Antibody recognition of a bacterial ribosome hibernation promoting factor

A tryptophan on a β-strand is the landmark of this site on the bacterial ribosome hibernation promoting factor. Its broad ring lies among loop and helix residues that offer an antibody Fv nonpolar surface, hydrogen-bonding groups and charges of both signs.

Target sequence: MKLHITARHFTAPEPLKAFARQEVARLEKYYDGIIEGEVILSWEKQTQVAEVLLKVYGQRLAATEKSENIRKSITLAVDKLERQVKKYKERLHKRGNGKAEREFDARRVAAM

Starting antibody: VH: QITLKESGPTLVKPTQTLTLTCTVSGFSLKDFMIHWIRQPPGKALEWLGVIWYDDSTDYNAAFMSRLTITKDNSKNQVVLTMNNMDPVDTATYYCARIDIFYNAFDYWGQGTLVTVSS VL: DIQMTQSPSSLSASVGDRVTITCKASQDRNLNLAWYQQKPGKAPKLLIYDASYKDTGVPDRFSGSGYGTDFTFTISSLQPEDIATYFCQQKRNGQYTFGQGTKLEIK

The predicted pose of the binder on its target:
Amino acid sequence: MKLHITARHFTAPEPLKAFARQEVARLEKYYDGIIEGEVILSWEKQTQVAEVLLKVYGQRLAATEKSENIRKSITLAVDKLERQVKKYKERLHKRGNGKAEREFDARRVAAM
Amino acid sequence: QITLKESGPTLVKPTQTLTLTCTVSGFSLKDFMIHWIRQPPGKALEWLGVIWYDDSTDYNAAFMSRLTITKDNSKNQVVLTMNNMDPVDTATYYCARIDIFYNAFDYWGQGTLVTVSS
Amino acid sequence: DIQMTQSPSSLSASVGDRVTITCKASQDRNLNLAWYQQKPGKAPKLLIYDASYKDTGVPDRFSGSGYGTDFTFTISSLQPEDIATYFCQQKRNGQYTFGQGTKLEIK
Repeated sequence: MKLHITARHFTAPEPLKAFARQEVARLEKYYDGIIEGEVILSWEKQTQVAEVLLKVYGQRLAATEKSENIRKSITLAVDKLERQVKKYKERLHKRGNGKAEREFDARRVAAM
Repeated sequence: QITLKESGPTLVKPTQTLTLTCTVSGFSLKDFMIHWIRQPPGKALEWLGVIWYDDSTDYNAAFMSRLTITKDNSKNQVVLTMNNMDPVDTATYYCARIDIFYNAFDYWGQGTLVTVSS
Repeated sequence: DIQMTQSPSSLSASVGDRVTITCKASQDRNLNLAWYQQKPGKAPKLLIYDASYKDTGVPDRFSGSGYGTDFTFTISSLQPEDIATYFCQQKRNGQYTFGQGTKLEIK
């Protein structure tokens, strides 16, 4: 997926960007239709905040977590999104059989 | 490439005000915060405070009545001011940058020893 | 308000010995614990962050572990160049506290 990382009020070092990419990439094993993602990192006094947004067909999935550790905040946000991605995939499966679902997804991607 | 350097007087008399300057290079003070940390001879490091990228400050409660941290982004300078110095304030004073990934101080100035005596 | 309790305050060991230093932190599950090496006249050097991760270029003989409030720093085989003072550091509620230090000497 296409992934953008934004740091607000600091310059994110490359190891942090690499960690964020690795964590978000874990979601692709649950659903391969993730179009793009955005990771927004901020340091707000006593908390380090990670907001992760995913674009899937027809909606956006989002999670925000904060803690005193930016890596923990990223992991927790991605864990939250894992549950959302699994639920999203289940809804697609329940609305139709797997063939119709795959054809629907392919048709929408091509129209973009 | 990233550097921090402390400068200022090395001898201060009791009751006087200490002013130290941290000059930085290799990064912007608009994007990073600078901490002041001191170490009395033979003793533990003591965190004094931080100035944030937006000029807000947080201080160690033990020092907040005497401590002011300011900065000038255009000059790449952070200034520590400490009022009413006492011989127990004799220490090496460091400015340091923290890395969010480590939550630890990975870039330090060389330190400047400030002696407080009559 | 809470000091890091570091022990021992000094330690003497032989080259090749396993050295262990401990810190007691002020809060449970403190992921923001770091270990530093400081040689005389120098600023501290970061060795370990988040209790157990080594900084880039730190030799394999250095390690950290811990959970809850009890944290351990270990040198698996002491080398002559490891003579220094070692400090732990905690970050809590946007505040930073340092251990009293352990002065390490070679017998």

Every structure and effect described here is predicted, and none is measured. HC and LC mark the antibody's heavy and light chains, each numbered sequentially, and residues without a chain label belong to the target. Each mutant is made from, and compared with, the baseline, meaning the best design so far.

1. HC I98V with LC N32H is a poorer predicted binder. In the baseline, HC I98 rests against W43, while LC N32 hydrogen-bonds to N69 and the E68 backbone. Valine may fall short of the ring, and histidine may misplace the polar bonds, but the mutant has no reliable structure to confirm either.

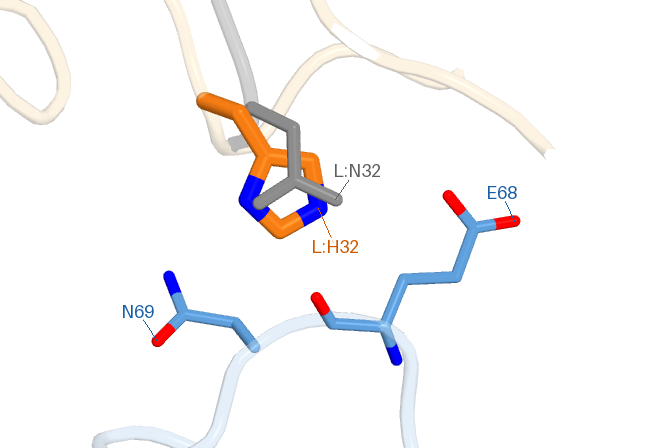
LC N32H near target E68 and N69, with the old side chain gray, the new one orange and target residues blue. Dashes in these pictures mark polar contacts in a single prediction; only those that persist from model to model count as bonds in the text.

2. HC M33Q/D58K is predicted to boost binding and becomes the baseline. Glutamine keeps methionine's contact with W43 while adding a polar tip. The lysine gives up a salt bridge to K45 and only grazes Q46, and HC W52 and HC Y53 lose their interactions with W43. These changes, mostly losses, do not explain the gain.

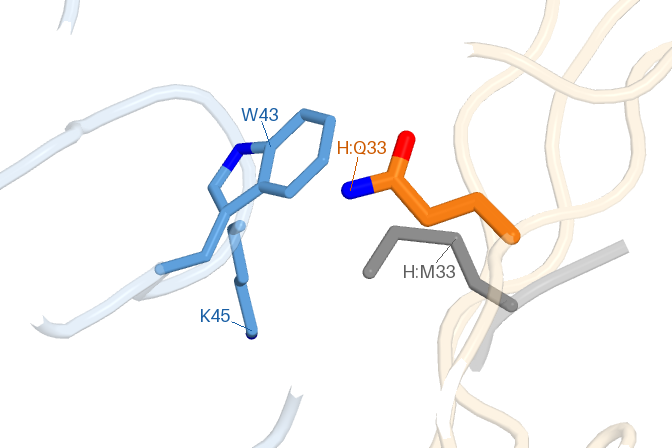
HC M33Q beside target W43 and K45.

3. HC W52Y with LC R92H is a better predicted binder, and both mutations are kept. Tyrosine lies against K45 as tryptophan did, so a smaller ring appears sufficient there. LC position 92 stays at the fringe of E68, while neighbouring LC K91 gains a hydrogen bond to the E68 backbone. That bond may help, though neither mutation can be credited alone.

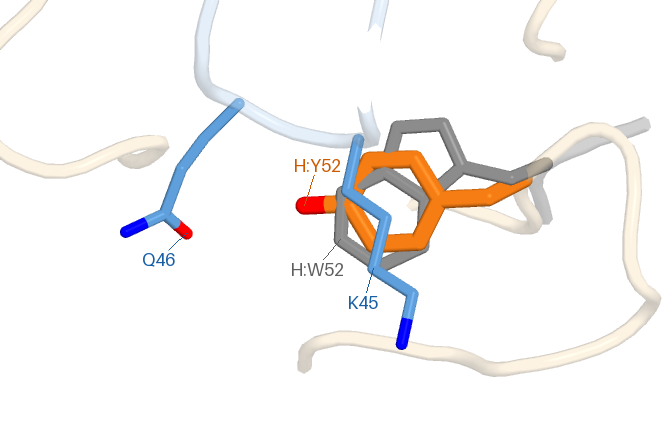
HC W52Y beside target K45 and Q46.

4. HC Y53L/I100P leaves predicted binding about the same, so the baseline stands. Leucine loses the tyrosine's contact with H9 and hydrogen bond to E44. Proline covers less of the target than isoleucine, but retains F10 and W43 and bonds to Q48 through its backbone. HC F101 moves from P15 and F19 toward A7, F10 and L41, so gains may offset losses.

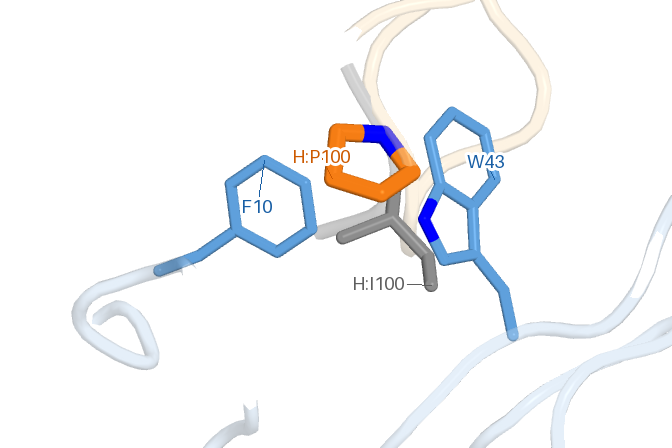
HC I100P near target F10 and W43, with the old binder laid onto the new pose.

5. HC I100D with LC L31H is predicted to diminish binding greatly, and no dependable complex emerges. HC I100 sits among F10, P13, W43, Q48 and I70, whereas LC L31 has no consistent partner. The likelier cause is aspartate, whose charge would be costly to bury in these largely nonpolar surroundings.

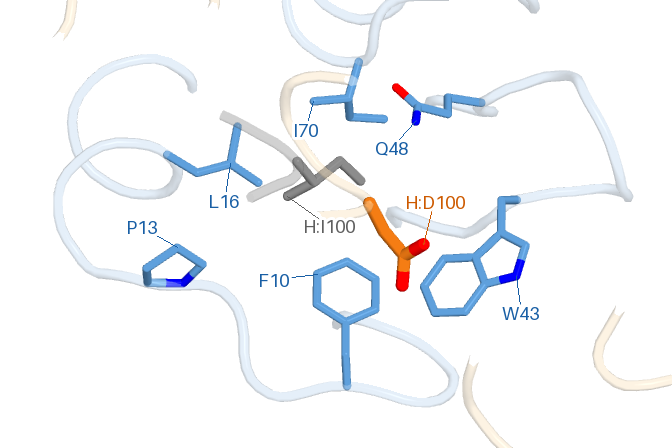
HC I100D among target F10, P13, L16, W43, Q48 and I70.

6. HC I100P/F101Y is a better predicted binder and is carried forward. Proline fits against F10, P13 and W43. Tyrosine gives up F19 but keeps P15, L16 and R71, including a hydrogen bond from its own backbone to R71. At N69, a contact from HC N103 appears and the bond from LC N32 disappears. Proline may stiffen CDR-H3 in a shape that suits tyrosine, although their contributions cannot be separated.

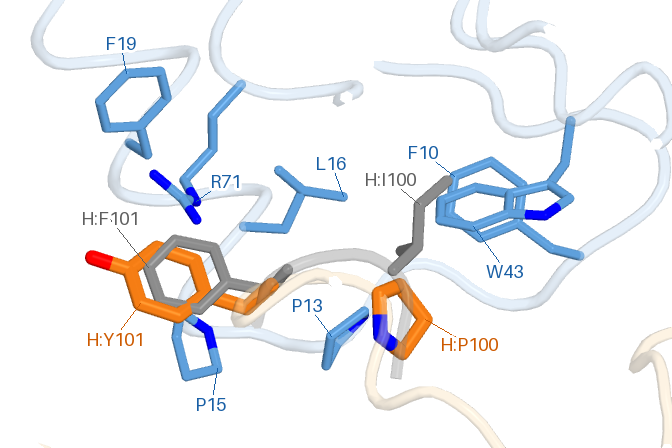
HC I100P/F101Y with target F10, P13, P15, L16, F19, W43 and R71.

7. HC Q33T with LC K91Y is a far poorer predicted binder and cannot be placed with confidence. Both original residues hydrogen-bond to the target backbone, HC Q33 at K45 and LC K91 at E68. Short threonine and bulky tyrosine may be unable to reproduce the reach of these flexible side chains.

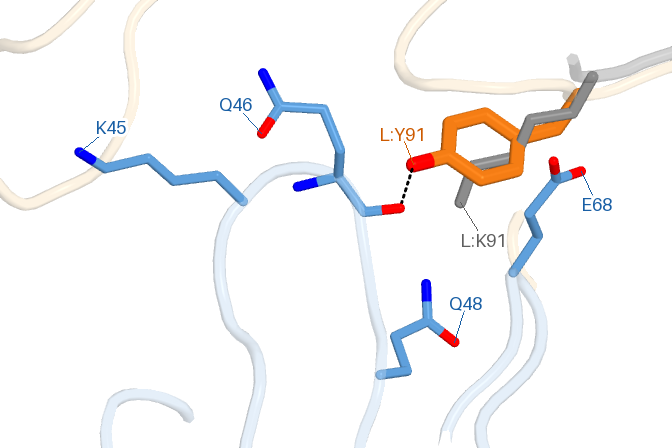
LC K91Y near target K45, Q46, Q48 and E68.

8. HC D54E/Y102F is predicted to diminish binding sharply. Glutamate still touches K45 but lacks aspartate's salt bridge, suggesting that length matters as well as charge. Phenylalanine meets P13 and L16, where tyrosine only brushed R71. Meanwhile HC D31 and HC F32 both let go of T11, a loss the new nonpolar contacts may not repay.

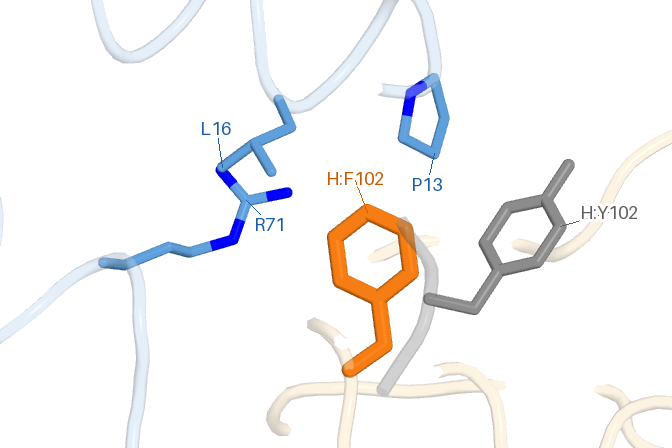
HC Y102F near target P13, L16 and R71, with the old binder laid onto the new pose.

9. HC F32H with LC L31Y makes a much poorer predicted binder. Histidine keeps the T11 contact and adds a hydrogen bond, while LC position 31 remains disengaged. HC D31 trades its bond to T11 for a backbone bond with F10, and LC K91 loses its bond to E68. These modest rearrangements do not readily explain so large a decline.

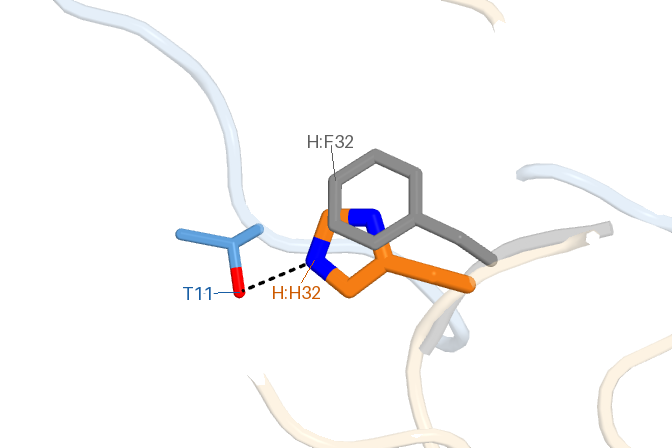
HC F32H beside target T11.

10. HC D31N/Y101F is predicted to diminish binding. Aspartate lay against F10 and bonded to T11, but asparagine only skims H9, F10 and W43. Phenylalanine keeps L16 and finds I70 while leaving P15 and R71. Contacts with H9 and P13 also lapse elsewhere, suggesting that small chemical changes can unsettle several loops together.

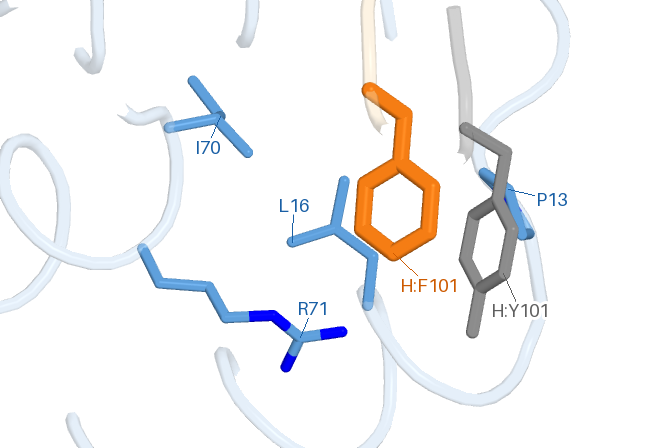
HC Y101F near target P13, L16, I70 and R71, with the old binder laid onto the new pose.

11. HC P100Y/Y102W is a far poorer predicted binder, with no trustworthy bound arrangement. HC P100 nestles against F10, P13 and W43, where tyrosine may be too large. HC Y102 makes only glancing contact with R71, but tryptophan there could also disturb the loop.

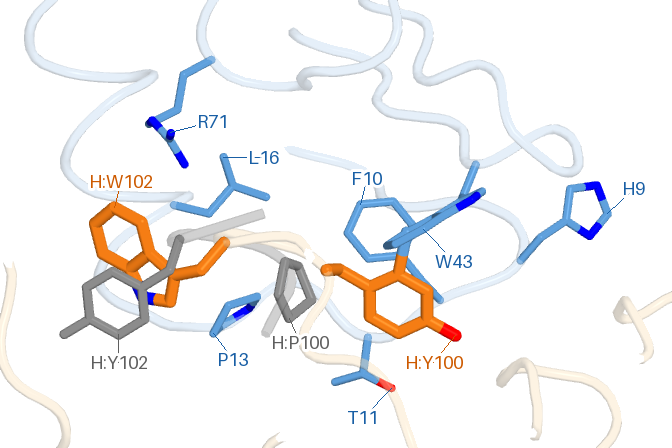
HC P100Y/Y102W with target H9, F10, T11, P13, L16, W43 and R71.

12. HC P100T with LC G94A is predicted to diminish binding severely, leaving the mutant's contacts uncertain. Threonine removes proline's constraint and brings a hydroxyl to a nonpolar patch. LC G94 bonds to E68 through its backbone, in a geometry that may not tolerate even an added methyl group.

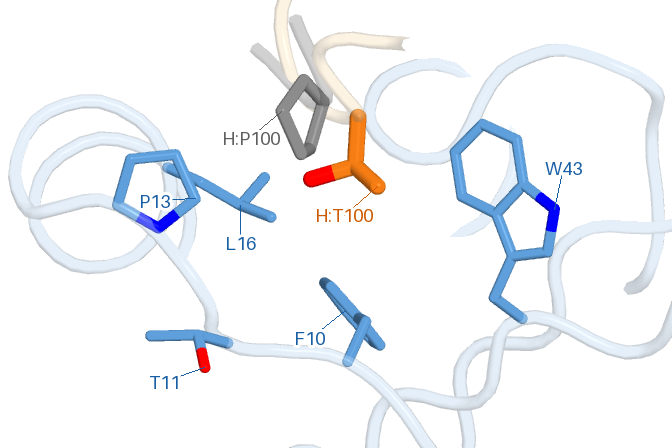
HC P100T among target F10, T11, P13, L16 and W43.

13. HC Q33H with LC N93R gives a poorer predicted binder. Histidine contacts and hydrogen-bonds to W43 but abandons glutamine's bond to the K45 backbone. LC R93 preserves the main-chain bond to E68. The K45 bond may therefore be worth more than its replacement, though a cost from arginine remains possible.

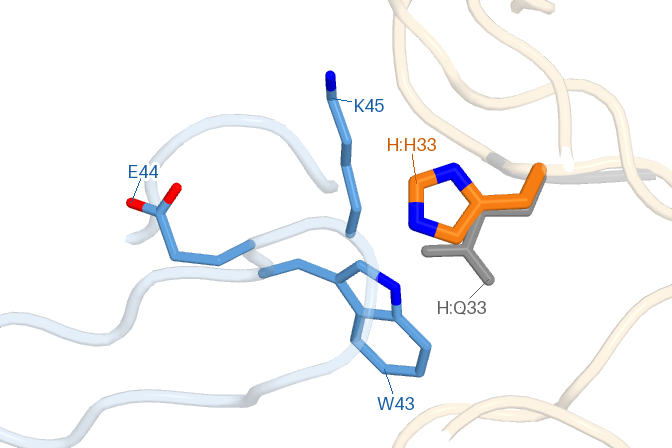
HC Q33H beside target W43, E44 and K45.

14. HC Y53Q with LC G94H is a much poorer predicted binder, and its position on the target is unresolved. Glutamine removes the ring that lay against H9. Histidine replaces the glycine whose backbone engages E68, a result consistent with limited room there, although neither glycine substitution is tested alone.

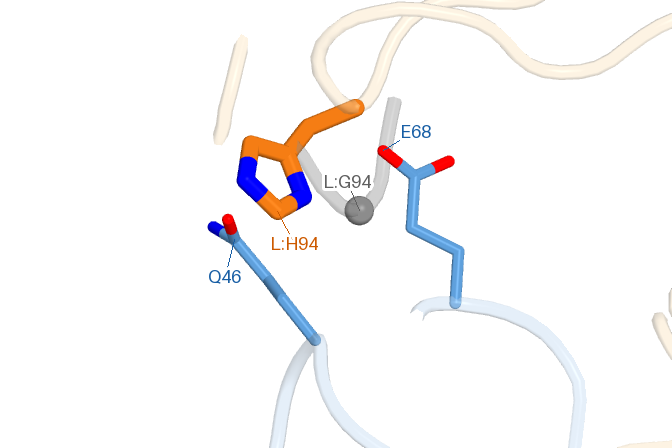
LC G94H near target Q46 and E68.

15. HC Y101F with LC Y49W has little net effect on predicted binding and is not retained. Both positions leave R71 as the antibody shifts. Phenylalanine now meets A7, L16, L41, S42 and I70, and tryptophan covers P13 and L16. This alternative packing may compensate for contacts lost at H9, T11 and R71.

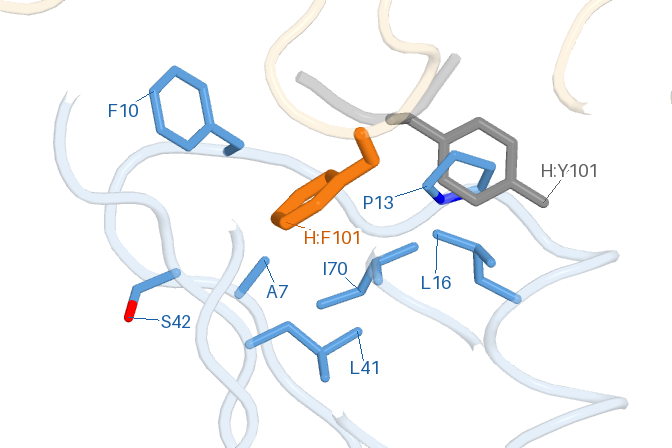
HC Y101F with target A7, F10, P13, L16, L41, S42 and I70, the old binder laid onto the new pose.

16. HC Y52F/S56P is predicted to diminish binding greatly and yields no convincing complex. Each mutation deletes a hydroxyl from a hydrogen-bonding residue: HC Y52 pairs with Q46, and HC S56 with K45. Losing these bonds is a plausible cause, and proline may also distort CDR-H2.

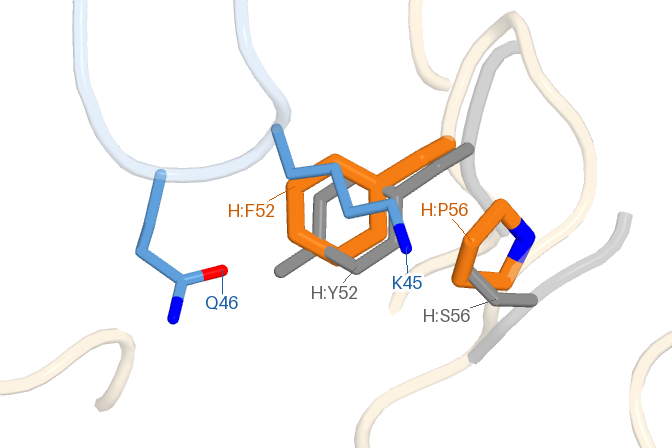
HC Y52F/S56P near target K45 and Q46, with the mutant laid onto the earlier design's pose.

17. HC D31T/Y53S is a poorer predicted binder. Threonine touches H9 instead of F10 and T11, while serine finds no lasting substitute for the tyrosine's H9 contact. The antibody shifts, and CDR-H3 loses contacts with P13 and P15. The original pair may help position it along the H9–T11 loop.

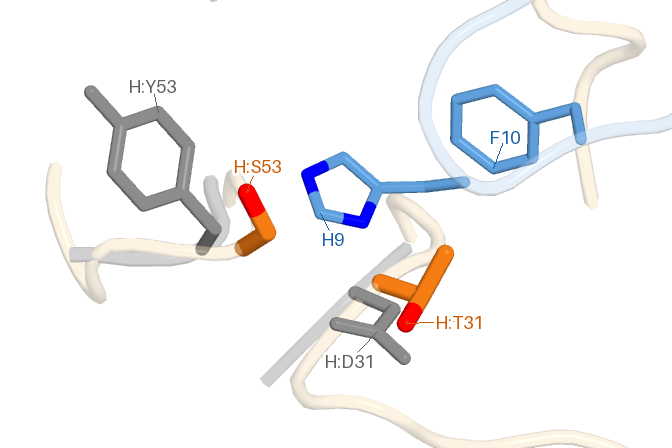
HC D31T/Y53S near target H9 and F10, with the old binder laid onto the new pose.

The best design is mutant 6, which carries HC M33Q/W52Y/D58K/I100P/F101Y and LC R92H. It is a far better predicted binder than the starting antibody, although confidence in its modelled interface is only moderate.

Final antibody: VH: QITLKESGPTLVKPTQTLTLTCTVSGFSLKDFQIHWIRQPPGKALEWLGVIYYDDSTKYNAAFMSRLTITKDNSKNQVVLTMNNMDPVDTATYYCARIDPYYNAFDYWGQGTLVTVSS VL: DIQMTQSPSSLSASVGDRVTITCKASQDRNLNLAWYQQKPGKAPKLLIYDASYKDTGVPDRFSGSGYGTDFTFTISSLQPEDIATYFCQQKHNGQYTFGQGTKLEIK

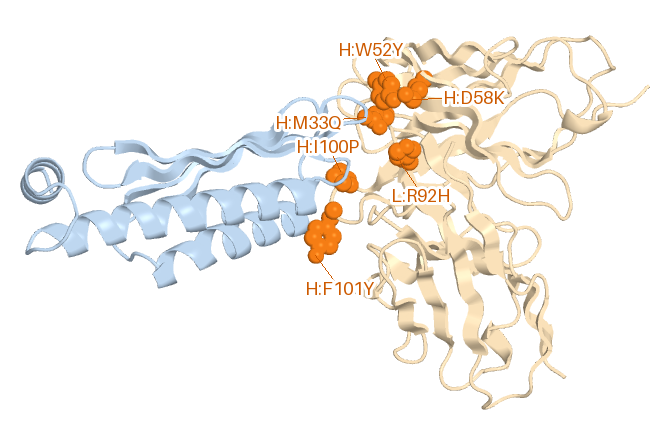
The whole final complex, with the target pale blue, the antibody pale orange and side chains that differ from the start as orange spheres.

Because every mutant changes two positions, the target's preferences at single residues are inferences. At the nonpolar centre, the predictions favor a compact, nonpolar residue at HC 100 against F10, P13 and W43, followed by an aromatic ring at HC 101 against P15, L16 and R71. Proline followed by tyrosine fares best, while mutants with a charged, polar or bulky residue at HC 100 fare much worse.

Around this centre, the predictions favor precisely placed polar groups. HC Q33, HC Y52, HC D54 and HC S56 supply an amide, hydroxyls and a short acid to K45 and Q46. HC D31 and the rings of HC F32 and HC Y53 hold the H9–T11 loop. LC K91 and the backbone of LC N93 and LC G94 engage E68, while LC Y49 and LC D50 offer R71 a ring and an opposite charge. The predictions argue against adding a side chain at LC 94, stripping the CDR-H2 hydroxyls, or trading these established hydrogen bonds for new contacts nearby.